Client: The target is glutathione S-transferase 1-1 from Neoptera: MDFYYLPGSAPCRSVLLTAKNLGIELNKKLLNLMAGEHLTPEFLKINPQHTIPTLVDDGFALWESRAILVYLVEKYGKDDALFPKCPKKQAVVNQRLYFDMGTLYKSLADYYYPQIFAKQPADPELYKKIEVAFDFLNTFLEGNNYVAGDQLTVADLAILASVSTFEVLKFDFSKYANVARWYENAKKIPGWDENWEGCLEFKKFLD

The starting nanobody, numbered sequentially along its chain, is: DVQLVESGGGLVQPGGSLRLSCAASESIFSWLVMAWYRQGPGEQRELVAVIIPGIWENYADSVKGRFTISRDNAKNMVYLLMSNLRPEDTAVYYCNRGGKDPWGQGTQVTVSS

In silico complex, binder last:
């Protein structure tokens, strides 16, 4: 199955982490945004939103990384560990995926992207939103080894890609003790080295 | 050397609309970030809108819901569609690749009541 991506993109890295933890191979297709490959008529027929990551599985096109994670587990998982079928457990996994999209990663993009890509000064109010997001994440991890409960799920893989991006941007989350504990254990998850290499690719935009 | 040429500015009444255009002398397909900035009299240049296709699009709070950035890679053009214009939108508008040299001469937008 074809996977259109950039290694520096946290949403793309969450898909790579999920594929590694499922033991499946992706036909990785680097999408050269610099050459406008995501805007060609050919790519727009695949994904009219022209975003990455984009997956094509036997003619089935899907984008939105957090939807791709769920799709991969449900179709190719040997069991339901990474996306439990229990309605209450599954609801919490989805809740954490939406938290990552709308609160955690959004706070990263809102604060850092203007500085990196548009030479804007740091905004202290947007920095406070990062702190609020990490306070919530720390709360979710109180008494839990994983972000959605007692087992590893796609929510951990998505949030790991986001949190490692914060680390490479030098955000200090050490005061959030539960996050720090979780993160050190998460570095042992299969695919961590590839994820960190992607963070270093993203870091190149800082200069 | 790359040149950026802004056009489409002018005098407009409050509530009116304008579409600004930006032409680059060379292909912009390799330019990941394109943005519009503006500078009012005695003010510093400020970001108005930014687009990284497929990744990120953002607007200054003062223009959200009224301005739309877009680009047409086939025509090598970047646009700023401005609607419901206000006197405080009066400025010289510049397109740019994320705050990096070179800058064009800009295009003047004047909103007068």
């Amino acid at each position: 199955m074809d996977f259109y991506y950039l290694p520096g993109s946290a949403p793309c890295r969450s898909v790579l982490l999920t594929a590694k933890n499922l033991g499946i191979e992706l036909n990785k297709k680097l999408l050269n945004l610099m050459a406008g490959e995501h805007l060609t008529p050919e790519f727009l027929k695949i994904n009219p939103q022209h975003t990455i990551p984009t997956l094509v599985d036997d003619g089935f096109a899907l984008w939105e990384s957090r939807a791709i994670l769920v799709y991969l587990v449900e179709k190719y998982g040997k069991d339901d560990a990474l996306f439990p079928k229990c309605p209450k457990k599954q609801a919490v996994v989805n809740q954490r995926l939406y938290f990552d999209m709308g609160t955690l990663y959004k706070s990263l993009a809102d604060y850092y992207y203007p500085q990196i890509f548009a030479k804007q000064p740091a905004d202290p109010e947007l920095y406070k939103k990062i702190e609020v997001a990490f306070d919530f994440l720390n709360t979710f991890l109180e008494g839990n080894n994983y972000v959605a409960g007692d087992q590893l799920t796609v929510a951990d893989l998505a949030i790991l890609a986001s949190v490692s991006t914060f680390e490479v941007l030098k955000f200090d989350f050490s005061k959030y003790a539960n996050v720090a504990r979780w993160y050190e254990n998460a570095k042992k998850i299969p695919g961590w080295d590839e994820n960190w290499e992607g963070c270093l690719e993203f870091k190149k935009f800082l200069d | 050397d790359v040149q950026l040429v802004e056009s489409g500015g002018g005098l407009v009444q409050p509530g009116g609309s304008l579409r600004l255009s930006c032409a680059a002398s060379e292909s912009i397909f390799s330019w990941l970030v394109m943005a519009w900035y503006r500078q009012g009299p005695g003010e510093q240049r400020e970001l108005v809108a930014v687009i990284i296709p497929g990744i990120w699009e953002n607007y200054a709070d003062s223009v959200k819901g009224r301005f739309t950035i877009s680009r047409d890679n086939a025509k090598n053009m970047v646009y700023l569609l401005m609607s419901n214009l206000r006197p405080e939108d009066t400025a010289v508008y510049y397109c740019n690749r994320g705050g990096k040299d070179p800058w064009g001469q800009g295009t003047q937008v004047t909103v007068s009541s």

Consultant: All structures and binding effects here are computed estimates, and none has been checked by experiment.

Client: What does G98→W in CDR3 do?

Consultant: G98 lies in light contact with the target's F117, A118 and K119. With tryptophan there, the nanobody is far less likely to bind, by the model, and has no reliable pose. The glycine probably sits too close to the target to leave room for a large ring. The starting design stays as the template, the design that each new variant builds on.

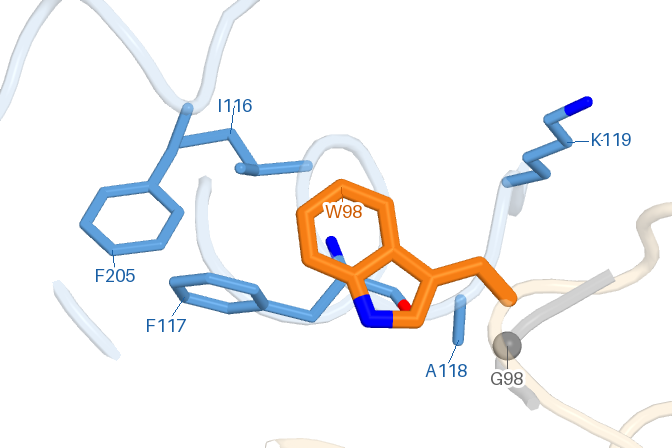
G98→W is laid onto the earlier pose near the target's F117, A118 and K119, with the old side chain gray, the new one orange and target residues blue. In every panel, a dashed line is a polar contact in that particular model; a bond that most other predictions lack is treated as absent in the text.

Client: What about L32→F in CDR1?

Consultant: L32 rests against the target's L33, M34 and F205. The variant is expected to be a stronger binder and becomes the template. F32 keeps those partners and also reaches F117, so the larger ring seems to fill this hydrophobic patch more fully. Nearby, the binder's F29 gains contact with the target's L39, while its P53 stops packing against H38.

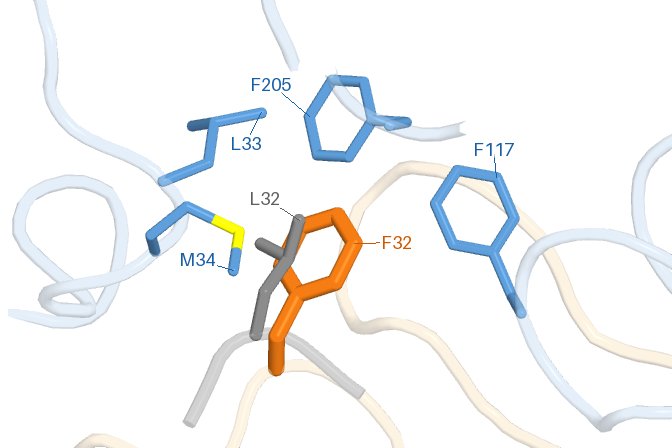
L32→F is shown with the target's L33, M34, F117 and F205.

Client: And K100→E in CDR3?

Consultant: K100 only grazes the target's K119. The model finds the variant about as likely to bind as the template, so the mutation is not kept. E100 also just grazes K119. Opposite charges can attract, but this contact may be too loose to matter.

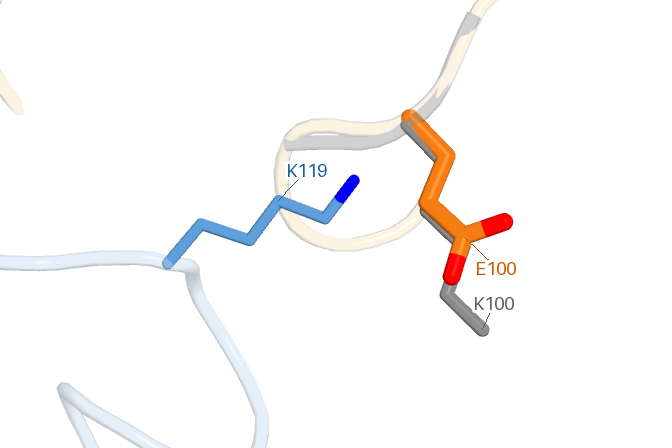
K100→E is shown with the target's K119.

Client: What if F29→L in CDR1 comes together with K100→E?

Consultant: F29 lies against the target's G36, L39 and T40, and K100 is at the edge of K119. This pair is expected to make a stronger binder, and both mutations enter the template. L29 packs against L39 alone, and E100 still only brushes K119. In CDR2, W56 gains contact with the target's A109 and a hydrogen bond to D110. Since K100→E alone changes little, the smaller leucine may be letting the nanobody settle differently, though it is never tried by itself.

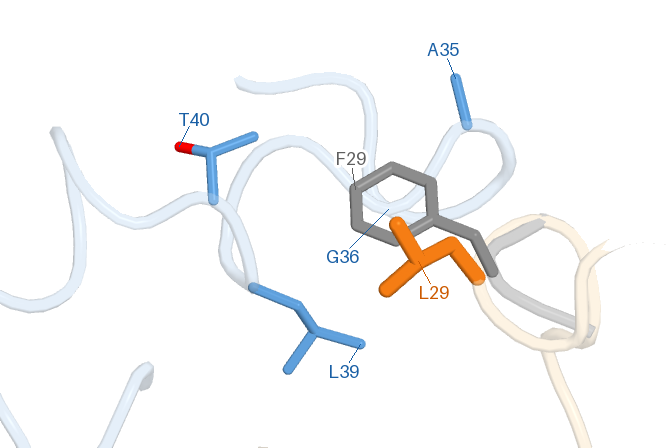
F29→L is shown with the target's A35, G36, L39 and T40.

Client: How does I52→R in CDR2 fare?

Consultant: The binder's I52 packs against the target's F117. Arginine makes binding much less likely, by the model, and no dependable pose emerges. A long, charged side chain is presumably a poor substitute for a compact hydrophobic one against that ring. The template is unchanged.

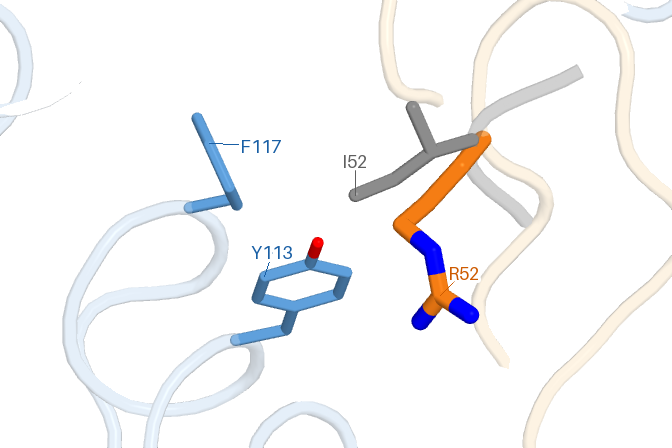
I52→R is laid onto the earlier pose beside the target's Y113 and F117.

Client: What happens with M34→L in CDR1 and N58→G in CDR2?

Consultant: Neither binder residue has a steady contact with the target. The variant is expected to be a stronger binder, and both mutations are carried forward. L34 and G58 make no steady contact either, so the interface does not explain the gain. An effect on loop shape is possible, but neither mutation can be credited separately.

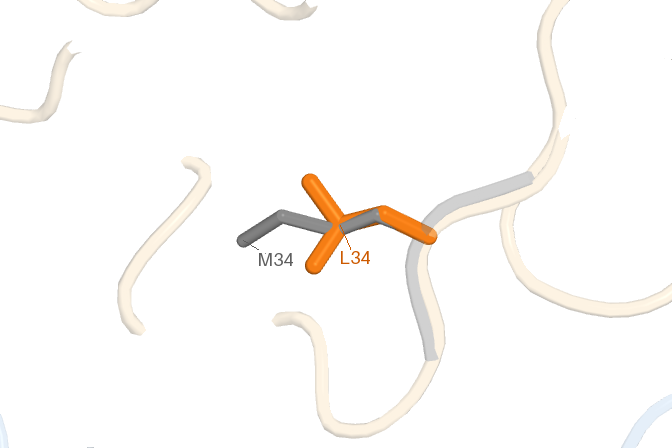
The binder's M34→L is shown, with no target residue close enough to be drawn.

Client: What about G54→H in CDR2?

Consultant: G54 skims the target's H38, Q49, H50 and T51. By the model, the variant is far less likely to bind, and it cannot be placed with confidence. The loop probably fits here because glycine has no side chain and allows unusual backbone angles. The template keeps G54.

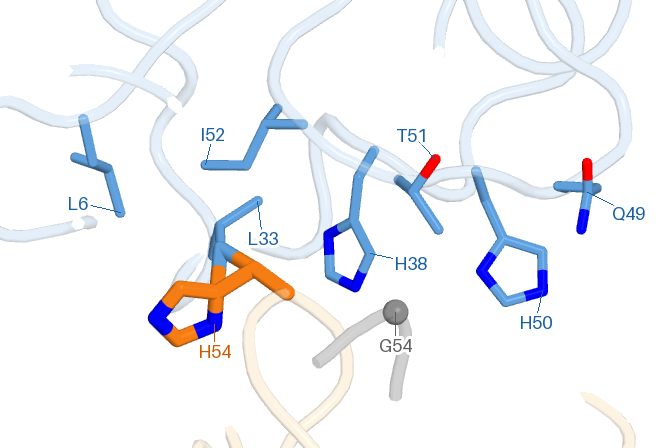
G54→H is shown with the target's H38, Q49, H50 and T51, among others.

Client: And G98→M?

Consultant: G98 still lightly touches the target's F117, A118 and K119. Methionine is expected to give a much weaker binder and is not adopted. M98 grazes only K119, and two framework contacts with the target's A118 disappear: Y37's hydrogen bond to its backbone and L47's packing. Even a flexible side chain seems to push this target loop away.

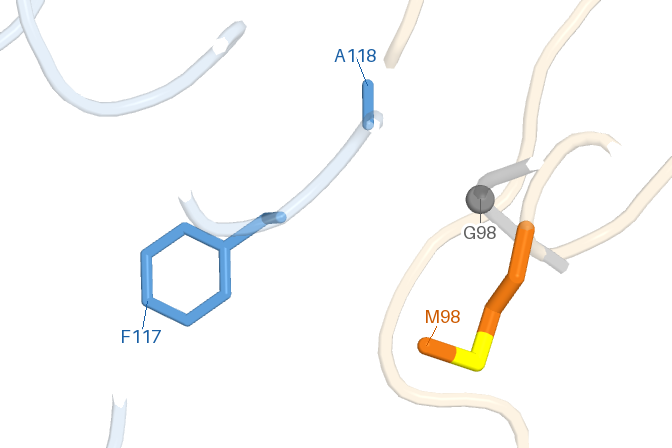
G98→M is shown with the target's F117 and A118.

Client: What does E100→R do?

Consultant: In this template, E100 rests against the target's K119. The predicted chance of binding hardly moves, and E100 stays. R100 makes only a glancing contact with K119. With a second charge reversal making little difference, position 100 appears tolerant of either sign.

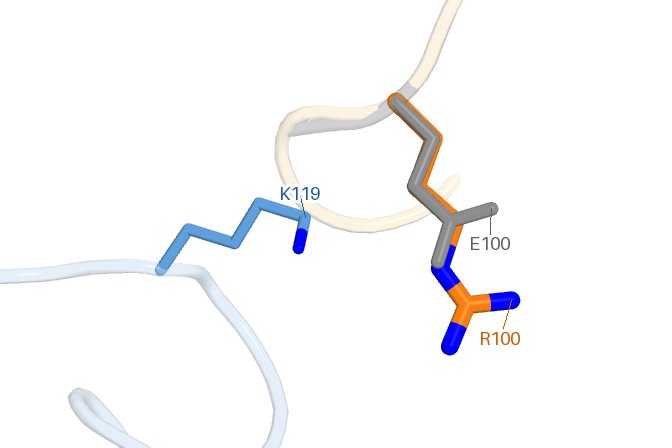
E100→R is shown with the target's K119.

Client: How about G99→D in CDR3?

Consultant: G99 just brushes the target's K119. The variant is expected to be a weaker binder, so the glycine remains. D99 finds no steady partner despite the nearby lysine. The binder's S30 gains contact with the target's A35, but Y37 and L47 lose their hold on A118. Aspartate may bend CDR3 in a way that unseats that side of the interface.

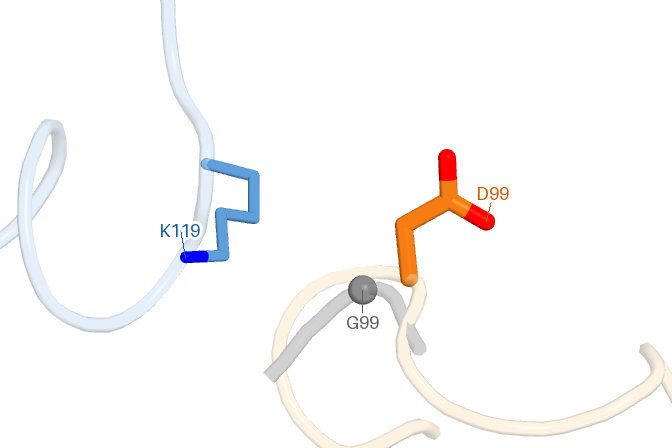
G99→D is shown with the target's K119.

Client: What about W56→Y in CDR2?

Consultant: W56 packs against the target's A109, D110, Y113 and P114, and hydrogen-bonds to D110. Tyrosine makes the nanobody more likely to bind, by the model, and joins the template. Y56 keeps all those contacts, including a hydrogen bond to D110, while the binder's G99 gains a backbone hydrogen bond to K119. The smaller ring may supply the same chemistry with an easier fit against this helix.

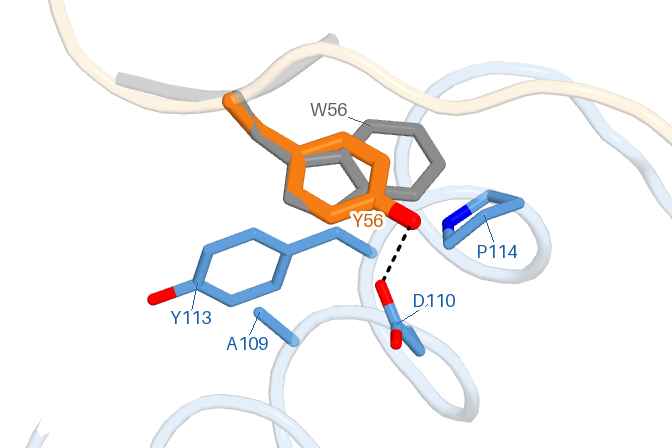
W56→Y is shown with the target's A109, D110, Y113 and P114.

Client: And G98→N?

Consultant: The glycine again borders the target's F117, A118 and K119. A much weaker binder is expected, and the template stands. N98 lightly touches the same residues and E100 gains packing against K119, but G99 loses its hydrogen bond and the framework's R71 leaves the target's L39. Asparagine is fairly small, so glycine's backbone freedom may matter as well as its size.

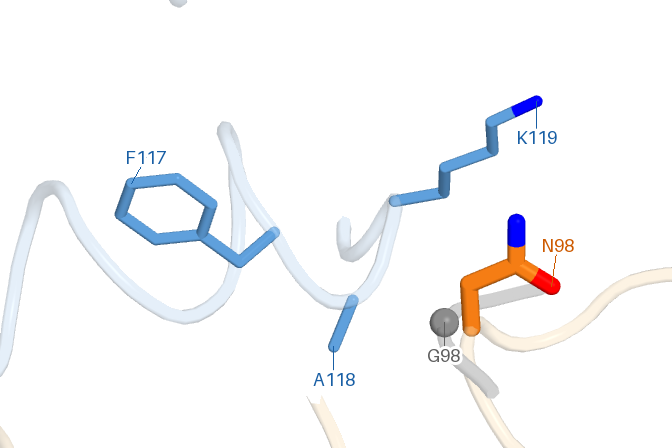
G98→N is shown with the target's F117, A118 and K119.

Client: What happens with I55→V in CDR2?

Consultant: I55 lies against the target's L33 and Y113. The variant is expected to bind about as well as the template, which keeps isoleucine. V55 retains Y113 but no longer reaches L33, and the binder's L47 gains a backbone hydrogen bond to Q120. These changes may offset each other, or the lost carbon may simply contribute little.

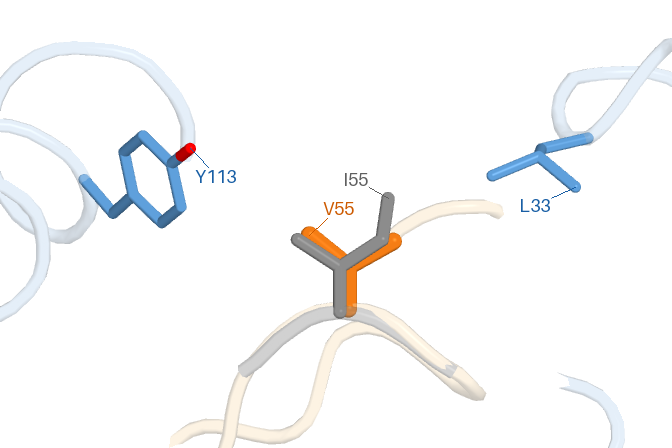
I55→V is shown with the target's L33 and Y113.

Client: How does Y56→R fare?

Consultant: Y56 sits against the target's A109, D110, Y113 and P114, with its hydrogen bond to D110. Binding becomes far less likely, by the model, with no trustworthy pose, so tyrosine stays. Arginine could in principle pair with D110, but it probably cannot replace the ring packing that tryptophan and tyrosine both provide.

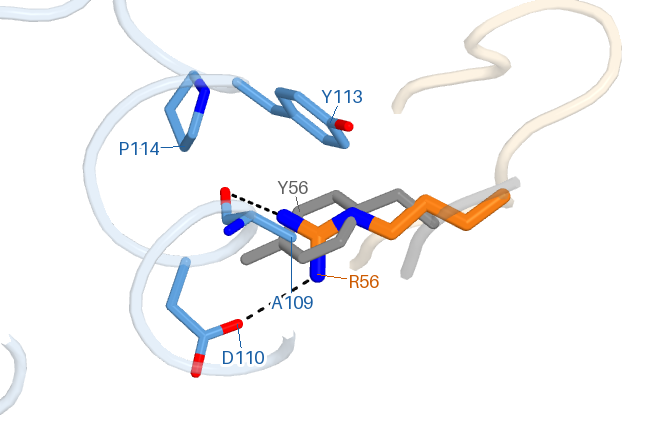
Y56→R is shown with the target's A109, D110, Y113 and P114.

Client: What about G54→N together with G99→D?

Consultant: G54 lightly touches the target's H38 and its stretch from Q49 to I52, while G99 hydrogen-bonds through its backbone to K119. The variant is expected to be a much weaker binder and has no reliable pose, so neither mutation is kept. G99→D is unfavorable alone in an earlier template, and N54 may crowd the site as histidine seems to, but their shares cannot be separated.

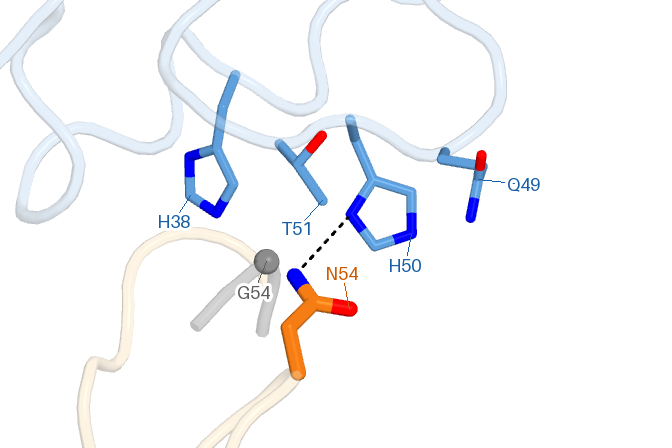
G54→N is shown with the target's H38, Q49, H50 and T51.

Client: What does G98→Y do?

Consultant: G98 has the same slight contact with the target's F117, A118 and K119. The model makes this variant much less likely to bind, and it is set aside. Y98 brushes those residues and the target's M34, and E100 packs against K119, but G99's hydrogen bond is gone. As with the other replacements here, a side chain seems to disturb the loop's fit without adding any firm contact of its own.

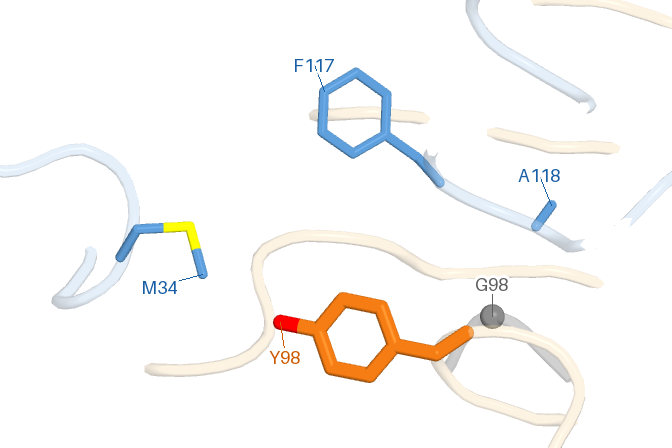
G98→Y is shown with the target's M34, F117 and A118.

Client: And F32→N with G99→E?

Consultant: F32 packs against the target's L33, M34 and F117, and G99 makes the backbone hydrogen bond to K119. Together the mutations are expected to give a far weaker binder, and neither is adopted. N32 keeps only M34, while E99 hydrogen-bonds to Q120 instead of K119. The binder's I52 and I55 gain contacts with Y113 and F117 respectively, but Y37 and L47 lose A118, and P53 loses its backbone hydrogen bond to the target's H38. Lost hydrophobic packing and an altered CDR3 could both contribute.

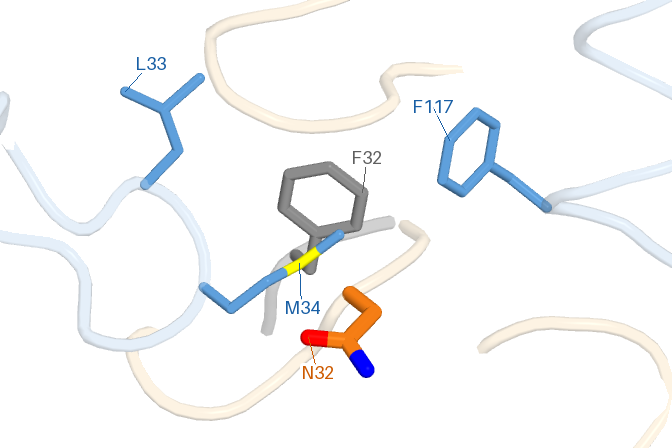
F32→N is shown with the target's L33, M34 and F117.

Client: What about I52→V?

Consultant: The binder's I52 rests on the target's F117. With valine, the nanobody is less likely to bind, by the model, so isoleucine stays. V52 still meets F117, and F32 gains contact with the target's F205, but G99's hydrogen bond to K119 is lost. The shorter side chain may support F117 less well and let the neighboring target loop shift.

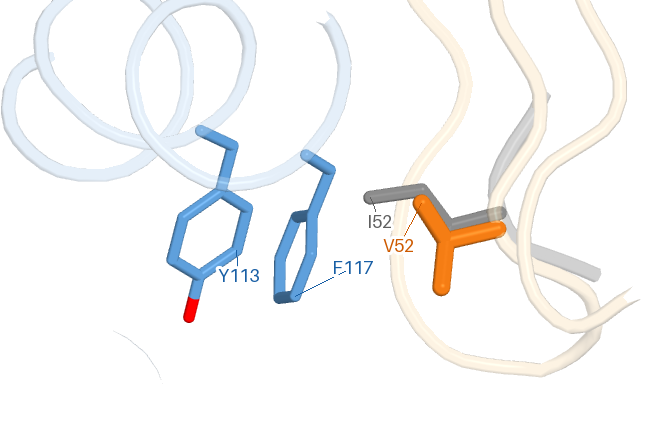
I52→V is shown with the target's Y113 and F117.

Client: Which design comes out best overall?

Consultant: It is the template carrying F29→L, L32→F, M34→L, W56→Y, N58→G and K100→E. It is expected to be a much stronger binder than the starting nanobody, and its interface is predicted with confidence.

Its sequence is: DVQLVESGGGLVQPGGSLRLSCAASESILSWFVLAWYRQGPGEQRELVAVIIPGIYEGYADSVKGRFTISRDNAKNMVYLLMSNLRPEDTAVYYCNRGGEDPWGQGTQVTVSS

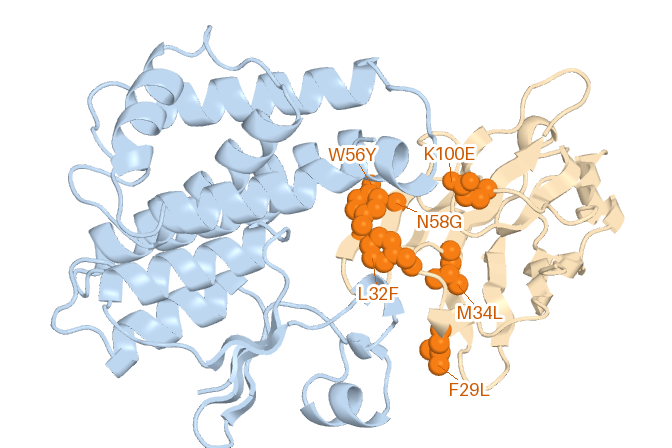
The whole final complex has the target in pale blue, the binder in pale orange and the side chains that differ from the start as orange spheres.

Client: So what does this target want from a binder?

Consultant: The predictions favor hydrophobic side chains around the target's F117, which the binder's F32, V33 and I52 all contact. Phenylalanine at 32 also spans the target's L33 and M34, and position 52 prefers isoleucine to valine or arginine. Position 55 accepts isoleucine or valine against Y113. Position 56 favors an aromatic ring that can hydrogen-bond to the target's D110, with tyrosine ahead of tryptophan.

Backbone hydrogen bonds hold the edges: the binder's P53 to H38, G99 to K119, and Y37 to the backbone of A118, where L47 also packs. Charge at 100 seems to matter little, although E100 forms a salt bridge with K119 in the final model. The binder's D61 sits near the like-charged D123 of the target, but no variant probes that.

The predictions argue against arginine at 52 or 56, and against replacing the glycines at 54, 98 and 99. Those glycines make only light or backbone contacts, yet every variant that changes one is expected to be a weaker binder.